A tryptophan on a loop, just ahead of a Cys-Thr-Thr-Cys motif, marks this site on a thioredoxin domain-containing protein from Alphaproteobacteria. The binder was a 116-residue nanobody, numbered sequentially along its chain rather than by an antibody scheme. All structures and binding effects described here were computed, and none was measured.

Target sequence: MNRREFLMASSCFLATPAVALAAQAYEPGLVKQLLSEGKTVFVDYTTEWCTTCAAQKRTLARLLKDNPAYGEKIEFVTIDYDQFGRAELAKELGIPRRSTLVVLHGDQELGRIVAGTSRKQIKALLDTALSAAMAA

Starting nanobody: EVKLVESGGGLVQPGGSLRLSCAASGSISSDYYMGWYRQTPGKQRDLVADISSDGDIYYGDSVKGRFTISRDNTKNTVYLQMNSLKPEDTAVYYCYGEFRGQGEYWGQGTQVTVSS

Structure prediction before any mutation:
Amino acid sequence: MNRREFLMASSCFLATPAVALAAQAYEPGLVKQLLSEGKTVFVDYTTEWCTTCAAQKRTLARLLKDNPAYGEKIEFVTIDYDQFGRAELAKELGIPRRSTLVVLHGDQELGRIVAGTSRKQIKALLDTALSAAMAA
Amino acid sequence: EVKLVESGGGLVQPGGSLRLSCAASGSISSDYYMGWYRQTPGKQRDLVADISSDGDIYYGDSVKGRFTISRDNTKNTVYLQMNSLKPEDTAVYYCYGEFRGQGEYWGQGTQVTVSS
């Protein structure tokens, strides 16, 4: 369901114009690359059929619509837990299951939610990410 | 149609043990997550533990080391062995299941009370 992003080297993809967040297929190393560039990264460990994950995504979408600064200042990365939940990054972060949301900046984790779907919790995590992104 | 039926709750003294069972009836997907949430009055449900069809296990921090989740695929049943129980473990415990292509299901809940 994801639409593509466009890079110089592989740029021949038909980039569907998207007015929302640019999405790129996750590859190992992407999160660490973004962090090394000084970005604040909001990571979403998810699976396609997880109902808790779907509830988190609906809430995130609504919050991003309400405050576009989240999308402008924060790098969002979605990672398939079935494929990558036992990979190096997930082991380093101690990702315990699907429906885990994690905010990272520099070499630090700023917060996480495991299986929570509450708008209040998810907004607080987004606000933490936004504050870090604006302070950098 | 999937139904989840919990059993095994009750009253126990601090330091005691209980074993909860949750049986899934009906035809279920071979891809699933099953586990337990708990809820005290006025609070959100907290994830206690779950296990995937692939055998991945999660425990909440407050129960890790004291609770053990396991499954018997021949009976489509998961168990929660609850040892070293504390008053703060008092809650209604809900079995839940997510079954690929079938959605999410919840049991009716079973009360666990830890009190002298």
């Amino acid at each position: 369901m994801n639409r593509r992003e466009f890079l110089m080297a592989s740029s021949c993809f038909l980039a569907t114009p998207a007015v929302a967040l640019a999405a790129q297929a996750y590859e190992p190393g992407l999160v660490k690359q973004l962090l090394s560039e000084g970005k604040t990264v909001f990571v979403d460990y998810t699976t396609e059929w997880c109902t808790t994950c779907a509830a988190q995504k609906r809430t995130l979408a609504r919050l991003l619509k309400d405050n576009p600064a989240y999308g402008e200042k924060i790098e969002f990365v979605t990672i398939d837990y079935d494929q990558f939940g036992r990979a190096e990054l997930a082991k380093e972060l101690g990702i315990p299951r699907r429906s885990t949301l994690v905010v990272l900046h520099g070499d630090q984790e700023l917060g996480r939610i495991v299986a929570g779907t509450s708008r209040k919790q998810i907004k607080a995590l987004l606000d933490t990410a936004l504050s870090a992104a604006m302070a950098a | 149609e999937v139904k989840l039926v919990e059993s095994g709750g009750g009253l126990v003294q601090p330091g005691g043990s209980l074993r909860l069972s949750c049986a899934a009836s009906g035809s279920i997907s071979s891809d699933y997550y099953m586990g337990w949430y708990r809820q005290t009055p006025g609070k959100q449900r907290d994830l206690v533990a779950d296990i995937s069809s692939d055998g991945d296990i999660y425990y909440g921090d407050s129960v890790k080391g004291r609770f053990t989740i396991s499954r018997d695929n021949t009976k489509n049943t998961v168990y929660l062995q609850m040892n070293s129980l504390k008053p703060e473990d008092t809650a209604v415990y809900y079995c839940y299941g997510e079954f690929r292509g079938q959605g999410e299901y919840w049991g009716q809940g079973t009360q666990v009370t830890v009190s002298s």

In the starting model, the nanobody's CDR1 lay against target Trp49. CDR2 met target Arg86, Pro96, Arg97, Arg98 and Val114, while CDR3 reached Trp49, Arg98 and the helical Thr51 and Thr52. Each mutant was made from, and compared with, the best design so far, called the parent.

The first mutant combined D31V in CDR1 with E104H in CDR3. Binder Asp31 had rested against target Trp49, and Glu104 had hydrogen-bonded to target Thr51. Predicted affinity fell, and the starting design remained the parent. The mutant could not be placed reliably, so its contacts were unknown. Losing acidic groups near an arginine-rich site may have mattered, but the two effects could not be separated.

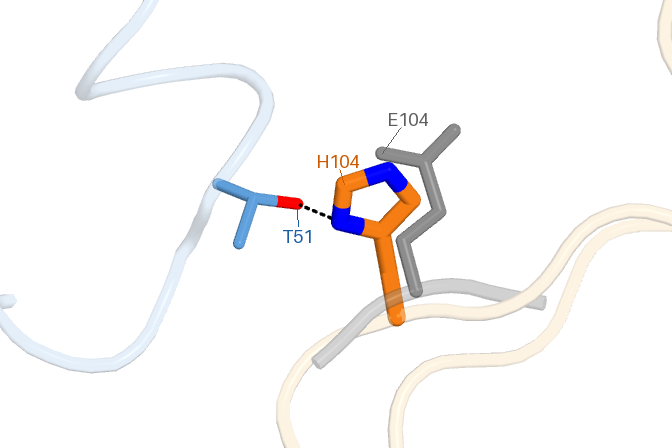
E104H beside target Thr51, with the old side chain in gray, the new one in orange and target residues in blue. Here and below, any dashes link polar atoms that lie close in one sampled model; the description keeps to bonds found in a majority of the models.

Y33I and Y58L replaced two binder tyrosines with aliphatic residues. Tyr33 in CDR1 had touched target Trp49 and Arg98, and Tyr58 in CDR2 had covered Pro96, Arg97 and Val114. The calculation disfavored the pair, and no dependable binding mode emerged. Branched side chains offer neither a flat face nor a polar tip, and either loss could have counted.

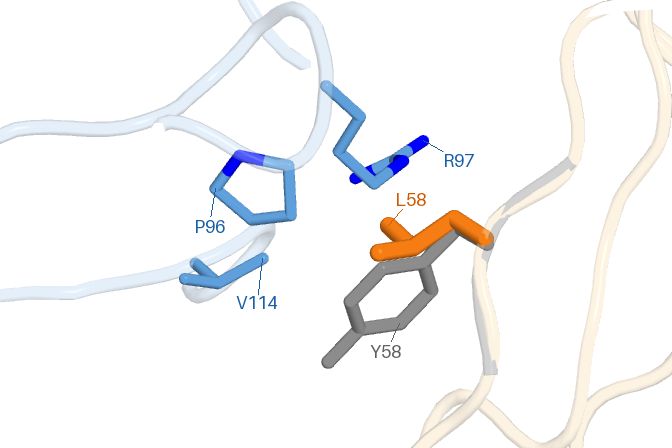
Y58L, overlaid on the parent's pose, with target Pro96, Arg97 and Val114.

Y33R changed only the tyrosine lying against target Trp49 and Arg98. The modelled interaction got weaker, and the nanobody's placement became uncertain. Arginine can stack on tryptophan, but here it would have brought a positive charge close to target Arg98, a plausible source of repulsion.

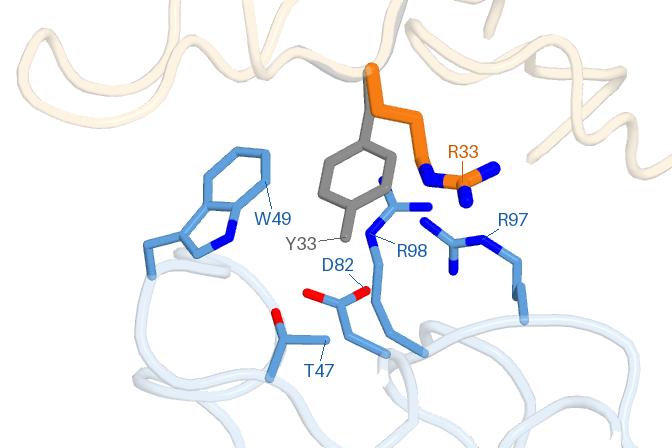
Y33R, overlaid on the parent's pose, with target Thr47, Trp49, Asp82, Arg97 and Arg98.

Y58R was paired with G103Y in CDR3. Binder Tyr58 had sat on target Pro96, Arg97 and Val114, whereas Gly103 had no lasting contact. This combination was computed to be unfavorable and gave no trustworthy complex. An arginine facing target Arg97 may have been repelled, or the tyrosine may have disturbed a loop that relied on glycine's flexibility.

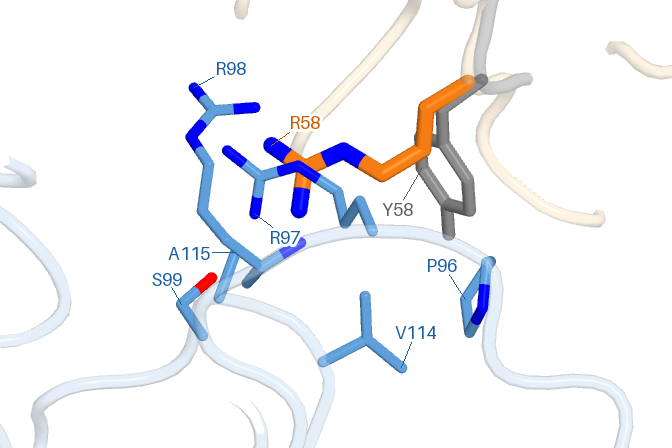
Y58R, overlaid on the parent's pose, with target Pro96, Arg97, Arg98, Ser99, Val114 and Ala115.

D54G removed a CDR2 side chain that had made no consistent contact with the target. Predicted affinity rose, and this mutant became the parent. Gly54 made no consistent contact either, but binder Tyr33 gained a hydrogen bond to target Thr47. The effect was presumably indirect: glycine allows backbone angles that other residues find costly, and may have let the loop settle more comfortably.

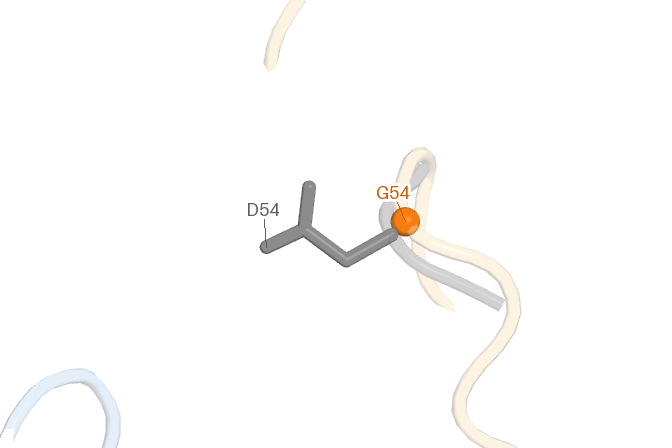
D54G, with no target residue near enough to be drawn.

Y33W was combined with R100T in CDR3. In the new parent, Tyr33 had touched target Thr47, Trp49 and Arg98, while Arg100 had lain against Trp49 and formed a salt bridge with Glu48. The pair was predicted to be very harmful, leaving the docking unresolved. Threonine could not have kept the salt bridge, and tryptophan lacked the tyrosine hydroxyl and needed more room.

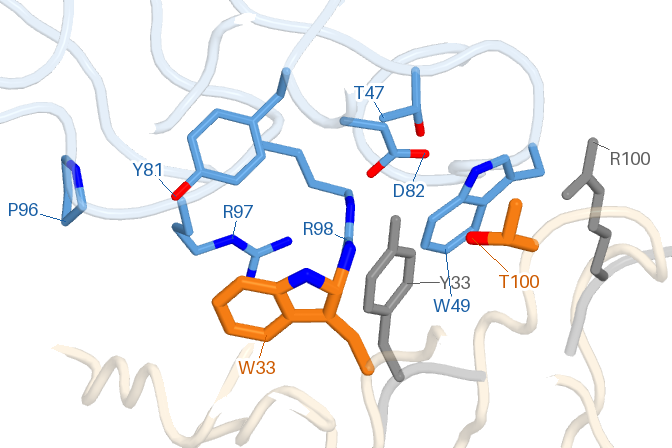
Y33W and R100T with target Thr47, Trp49, Tyr81, Asp82, Pro96, Arg97 and Arg98.

The next mutant carried Y58G and R100F. Binder Tyr58 had covered the patch around target Pro96, and Arg100 had engaged Glu48 and Trp49. Predicted affinity fell sharply, with no reliable model of the complex. Glycine would have left the patch bare, while phenylalanine, though able to stack on Trp49, had no charge to offer Glu48. Two separate parts of the interface were probably weakened at once.

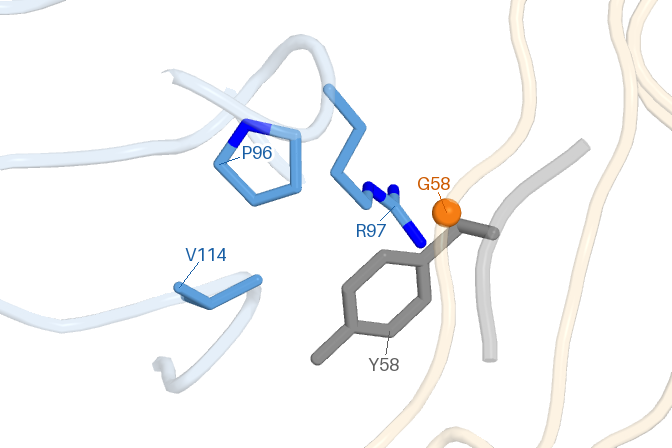
Y58G with target Pro96, Arg97 and Val114.

D31Q and E98F altered two acidic binder residues. Asp31 had touched target Trp49, and Glu98 in CDR3 had hydrogen-bonded to Thr51 and Thr52 while forming a salt bridge with the target's Arg98. The calculation strongly disfavored this mutant and found no settled arrangement for it. A phenyl ring could have made none of the glutamate's polar bonds, which suggested a cause, although D31Q may have contributed.

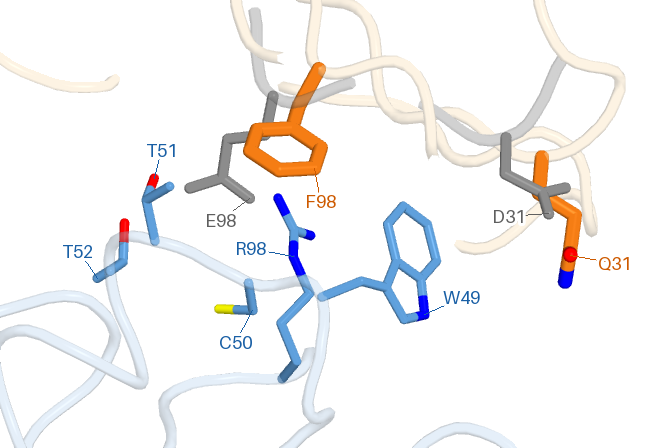
E98F and D31Q with target Trp49, Cys50, Thr51, Thr52 and Arg98.

E98Y and G103Y put two tyrosines into CDR3. Binder Glu98 had linked target Thr51, Thr52 and Arg98, and Gly103 had only grazed Thr51. The modelled interaction got much weaker, and the binding mode was again undefined. A hydroxyl on a bulky ring was probably a poor substitute for a carboxylate, and the second ring may have crowded the loop.

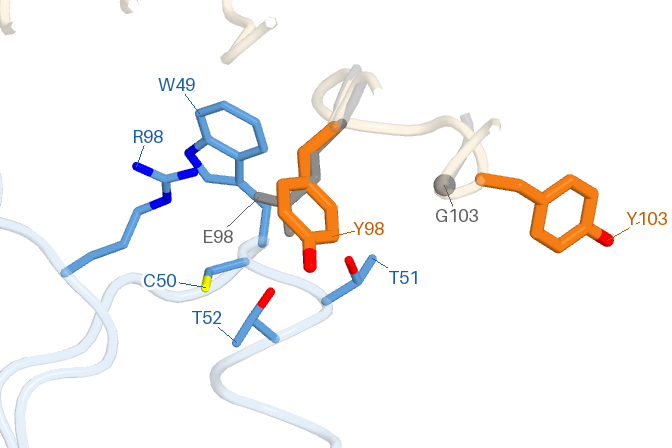
E98Y and G103Y, overlaid on the parent's pose, with target Trp49, Cys50, Thr51, Thr52 and Arg98.

Y33M came with D56F in CDR2. Binder Tyr33 had contacted target Thr47, Trp49 and Arg98, and Asp56 had formed a salt bridge with Arg86. Together they were computed to be highly unfavorable, and no credible placement was found. Both mutations exchanged a polar group for a hydrophobic one, which may have left target partners unsatisfied.

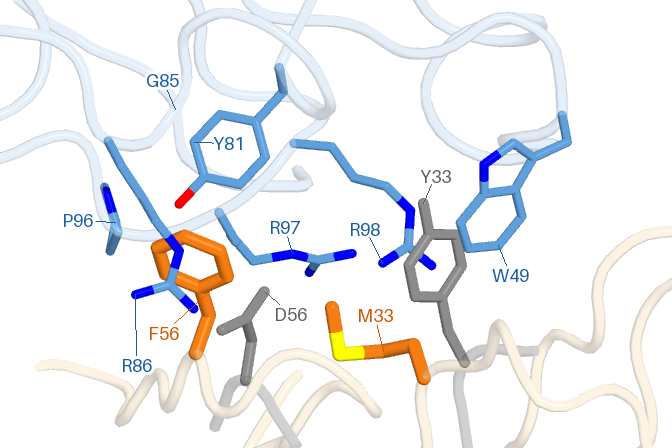
Y33M and D56F with target Trp49, Tyr81, Gly85, Arg86, Pro96, Arg97 and Arg98.

E98D shortened the binder's acid between target Thr51, Thr52 and Arg98 by one methylene. It was predicted to be harmless, with no clear gain, and the parent was kept. Asp98 no longer bonded to Thr52 or to the target's Arg98. Instead it nestled against Thr51 and hydrogen-bonded to both its side chain and its backbone. Those bonds apparently compensated, suggesting that this salt bridge was dispensable so long as a carboxylate held the helix.

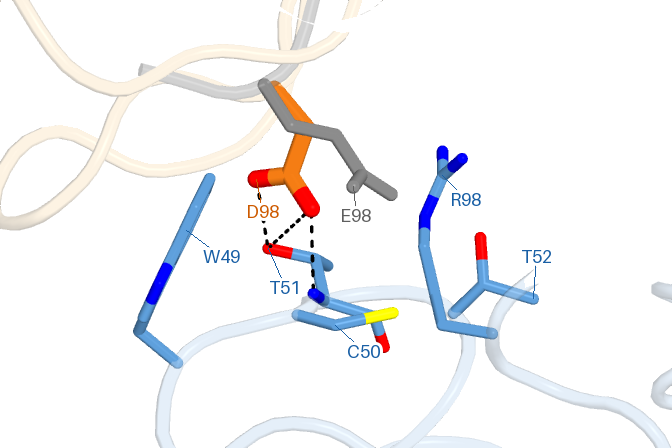
E98D with target Trp49, Cys50, Thr51, Thr52 and Arg98.

Y32R in CDR1 was tested with R100G. Binder Tyr32 had just brushed target Trp49, whereas Arg100 had rested on it and paired with Glu48. Predicted affinity dropped steeply, and the mutant had no well-defined position on the target. Glycine would have given up both of the arginine's interactions, and a new arginine on another loop seemingly did not replace them.

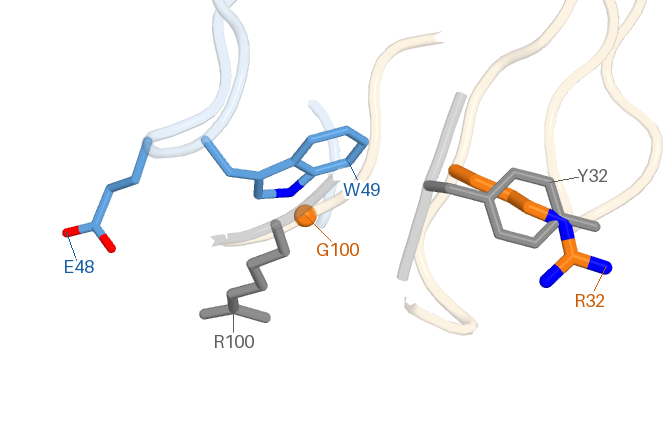
R100G and Y32R with target Glu48 and Trp49.

Y96W, at the base of CDR3, was combined with E98D. Binder Tyr96 had hydrogen-bonded to target Arg97 and Arg98, and Glu98 had bonded to Thr51, Thr52 and Arg98. The calculation favored this mutant, and it became the parent. Asp98 held Thr51 as it had alone, while Trp96 only lightly touched target Thr52, Arg97 and Arg98. Binder Asp31 lost its contact with Trp49, and the hydrogen bonds from Tyr33 to Thr47 and from Glu104 to Thr51 disappeared. Since E98D alone had been neutral, the gain probably came from Trp96 or from the pairing, but the contacts did not explain it.

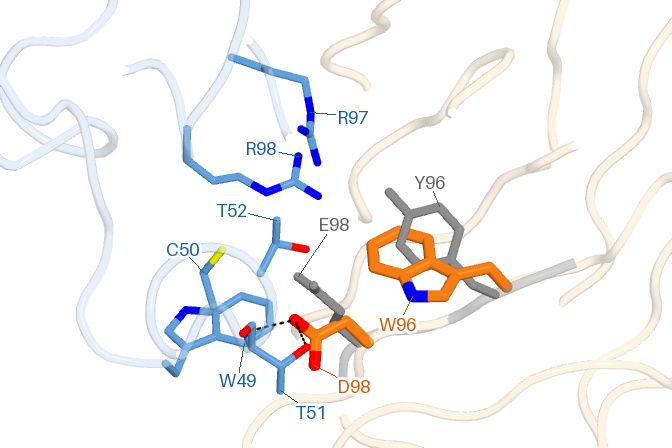
E98D and Y96W with target Trp49, Cys50, Thr51, Thr52, Arg97 and Arg98.

G103L and E104V made neighbouring CDR3 positions hydrophobic. Gly103 had skimmed target Thr51, and Glu104 had leaned against it. The pair was predicted to be very harmful and was not kept. Val104 still touched Thr51, and Leu103 found no regular partner. So small a change in contacts did not account for the result, though a stiffer loop or the lost negative charge might have.

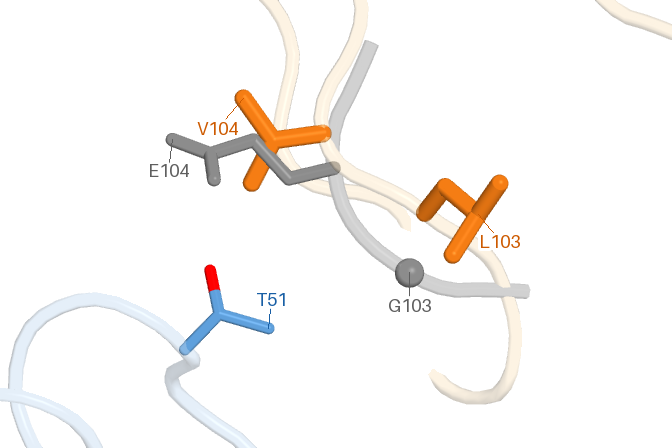
E104V and G103L with target Thr51.

Y33Q was paired with S52G in CDR2. Binder Tyr33 had lain against target Trp49 and Arg98, and Ser52 had no persistent contact. The modelled interaction got stronger, and both mutations passed into the new parent. Gln33 hydrogen-bonded to target Arg98, while Gly52 stayed out of contact. Binder Asp31 returned to Trp49, and Asp50 settled against Arg97 but lost its salt bridge with Arg98. A slim, neutral hydrogen-bond acceptor plausibly suited the arginine, and the glycine may have made room, but neither mutation was tested alone.

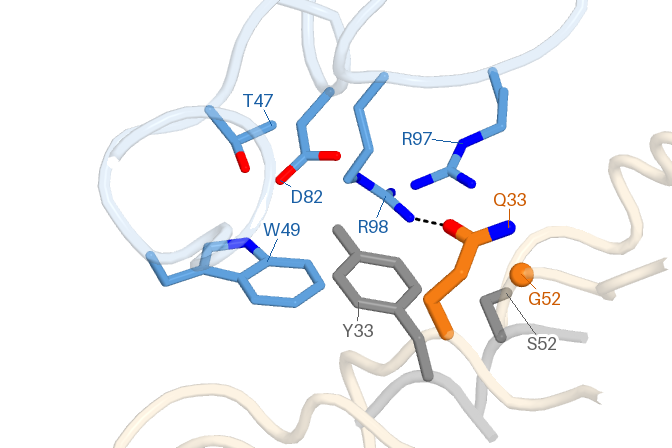
Y33Q and S52G with target Thr47, Trp49, Asp82, Arg97 and Arg98.

D31T and Y58H followed. Binder Asp31 had touched target Trp49, and Tyr58 had spanned Pro96, Arg97 and Val114. Predicted affinity fell a long way, so the parent stood. Thr31 kept the Trp49 contact and His58 still met Pro96 and Val114, but its contact with Arg97 was gone and the nanobody shifted on the target. The smaller ring may have been unable to span the patch, although the lost charge at position 31 could also have mattered.

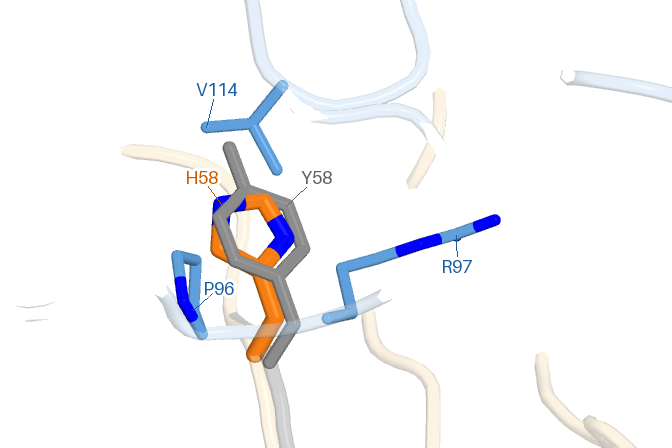
Y58H with target Pro96, Arg97 and Val114.

Q33P replaced the binder glutamine that had hydrogen-bonded to target Arg98. This was computed to be strongly unfavorable, and the complex could no longer be modelled with confidence. Proline has no side-chain acceptor and restricts the backbone, so it probably both removed the bond and distorted the end of CDR1.

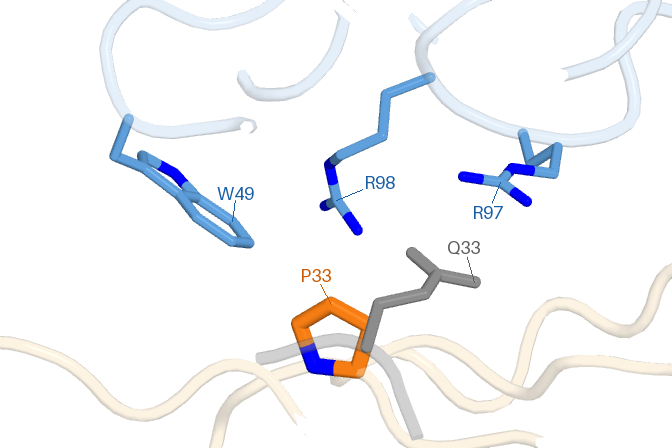
Q33P, overlaid on the parent's pose, with target Trp49, Arg97 and Arg98.

The best design overall carried Y33Q, S52G, D54G, Y96W and E98D. Its predicted binding was far better than that of the starting nanobody, with moderate confidence in the modelled interface. In this model, the backbone of binder Gly54 hydrogen-bonded to target Arg86, and Asp56 lay against Tyr81.

Final nanobody: EVKLVESGGGLVQPGGSLRLSCAASGSISSDYQMGWYRQTPGKQRDLVADIGSGGDIYYGDSVKGRFTISRDNTKNTVYLQMNSLKPEDTAVYYCWGDFRGQGEYWGQGTQVTVSS

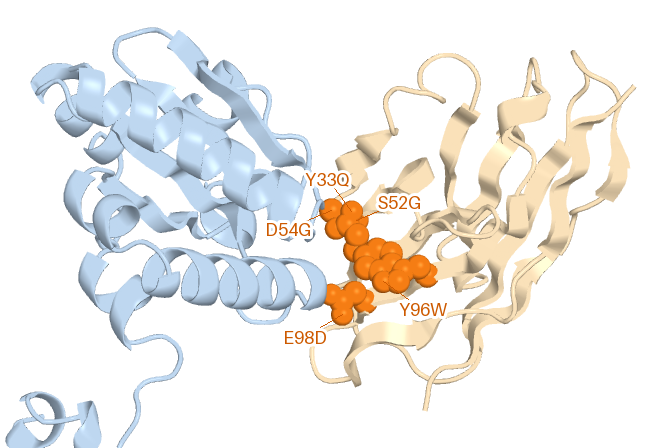
The whole final complex, with the target in pale blue, the binder in pale orange and side chains that differ from the start as orange spheres.

For this target, the predictions favored a mostly polar binder surface matched to a few features. A carboxylate at binder position 98 held target Thr51, with aspartate serving as well as glutamate. Arg100 both paired with target Glu48 and covered Trp49, which Asp31 also touched. Tyr58 spanned target Pro96, Arg97 and Val114, and Asp50 supplied a countercharge to Arg97. Facing target Arg98, the favored residue at position 33 was glutamine, in company with Gly52. Glycine at 54 and tryptophan at 96, the latter alongside Asp98, were also favored despite making little direct contact.

The calculations disfavored arginine or proline at binder position 33, each tested alone. They also disfavored mutants with hydrophobic replacements at 33 or 56, aromatic rings at 98, bulky residues at 103, or any tested replacement of Asp31, Tyr58, Arg100 or Glu104. Those mutations all came in pairs, so they argued for caution at each position without establishing its individual cost.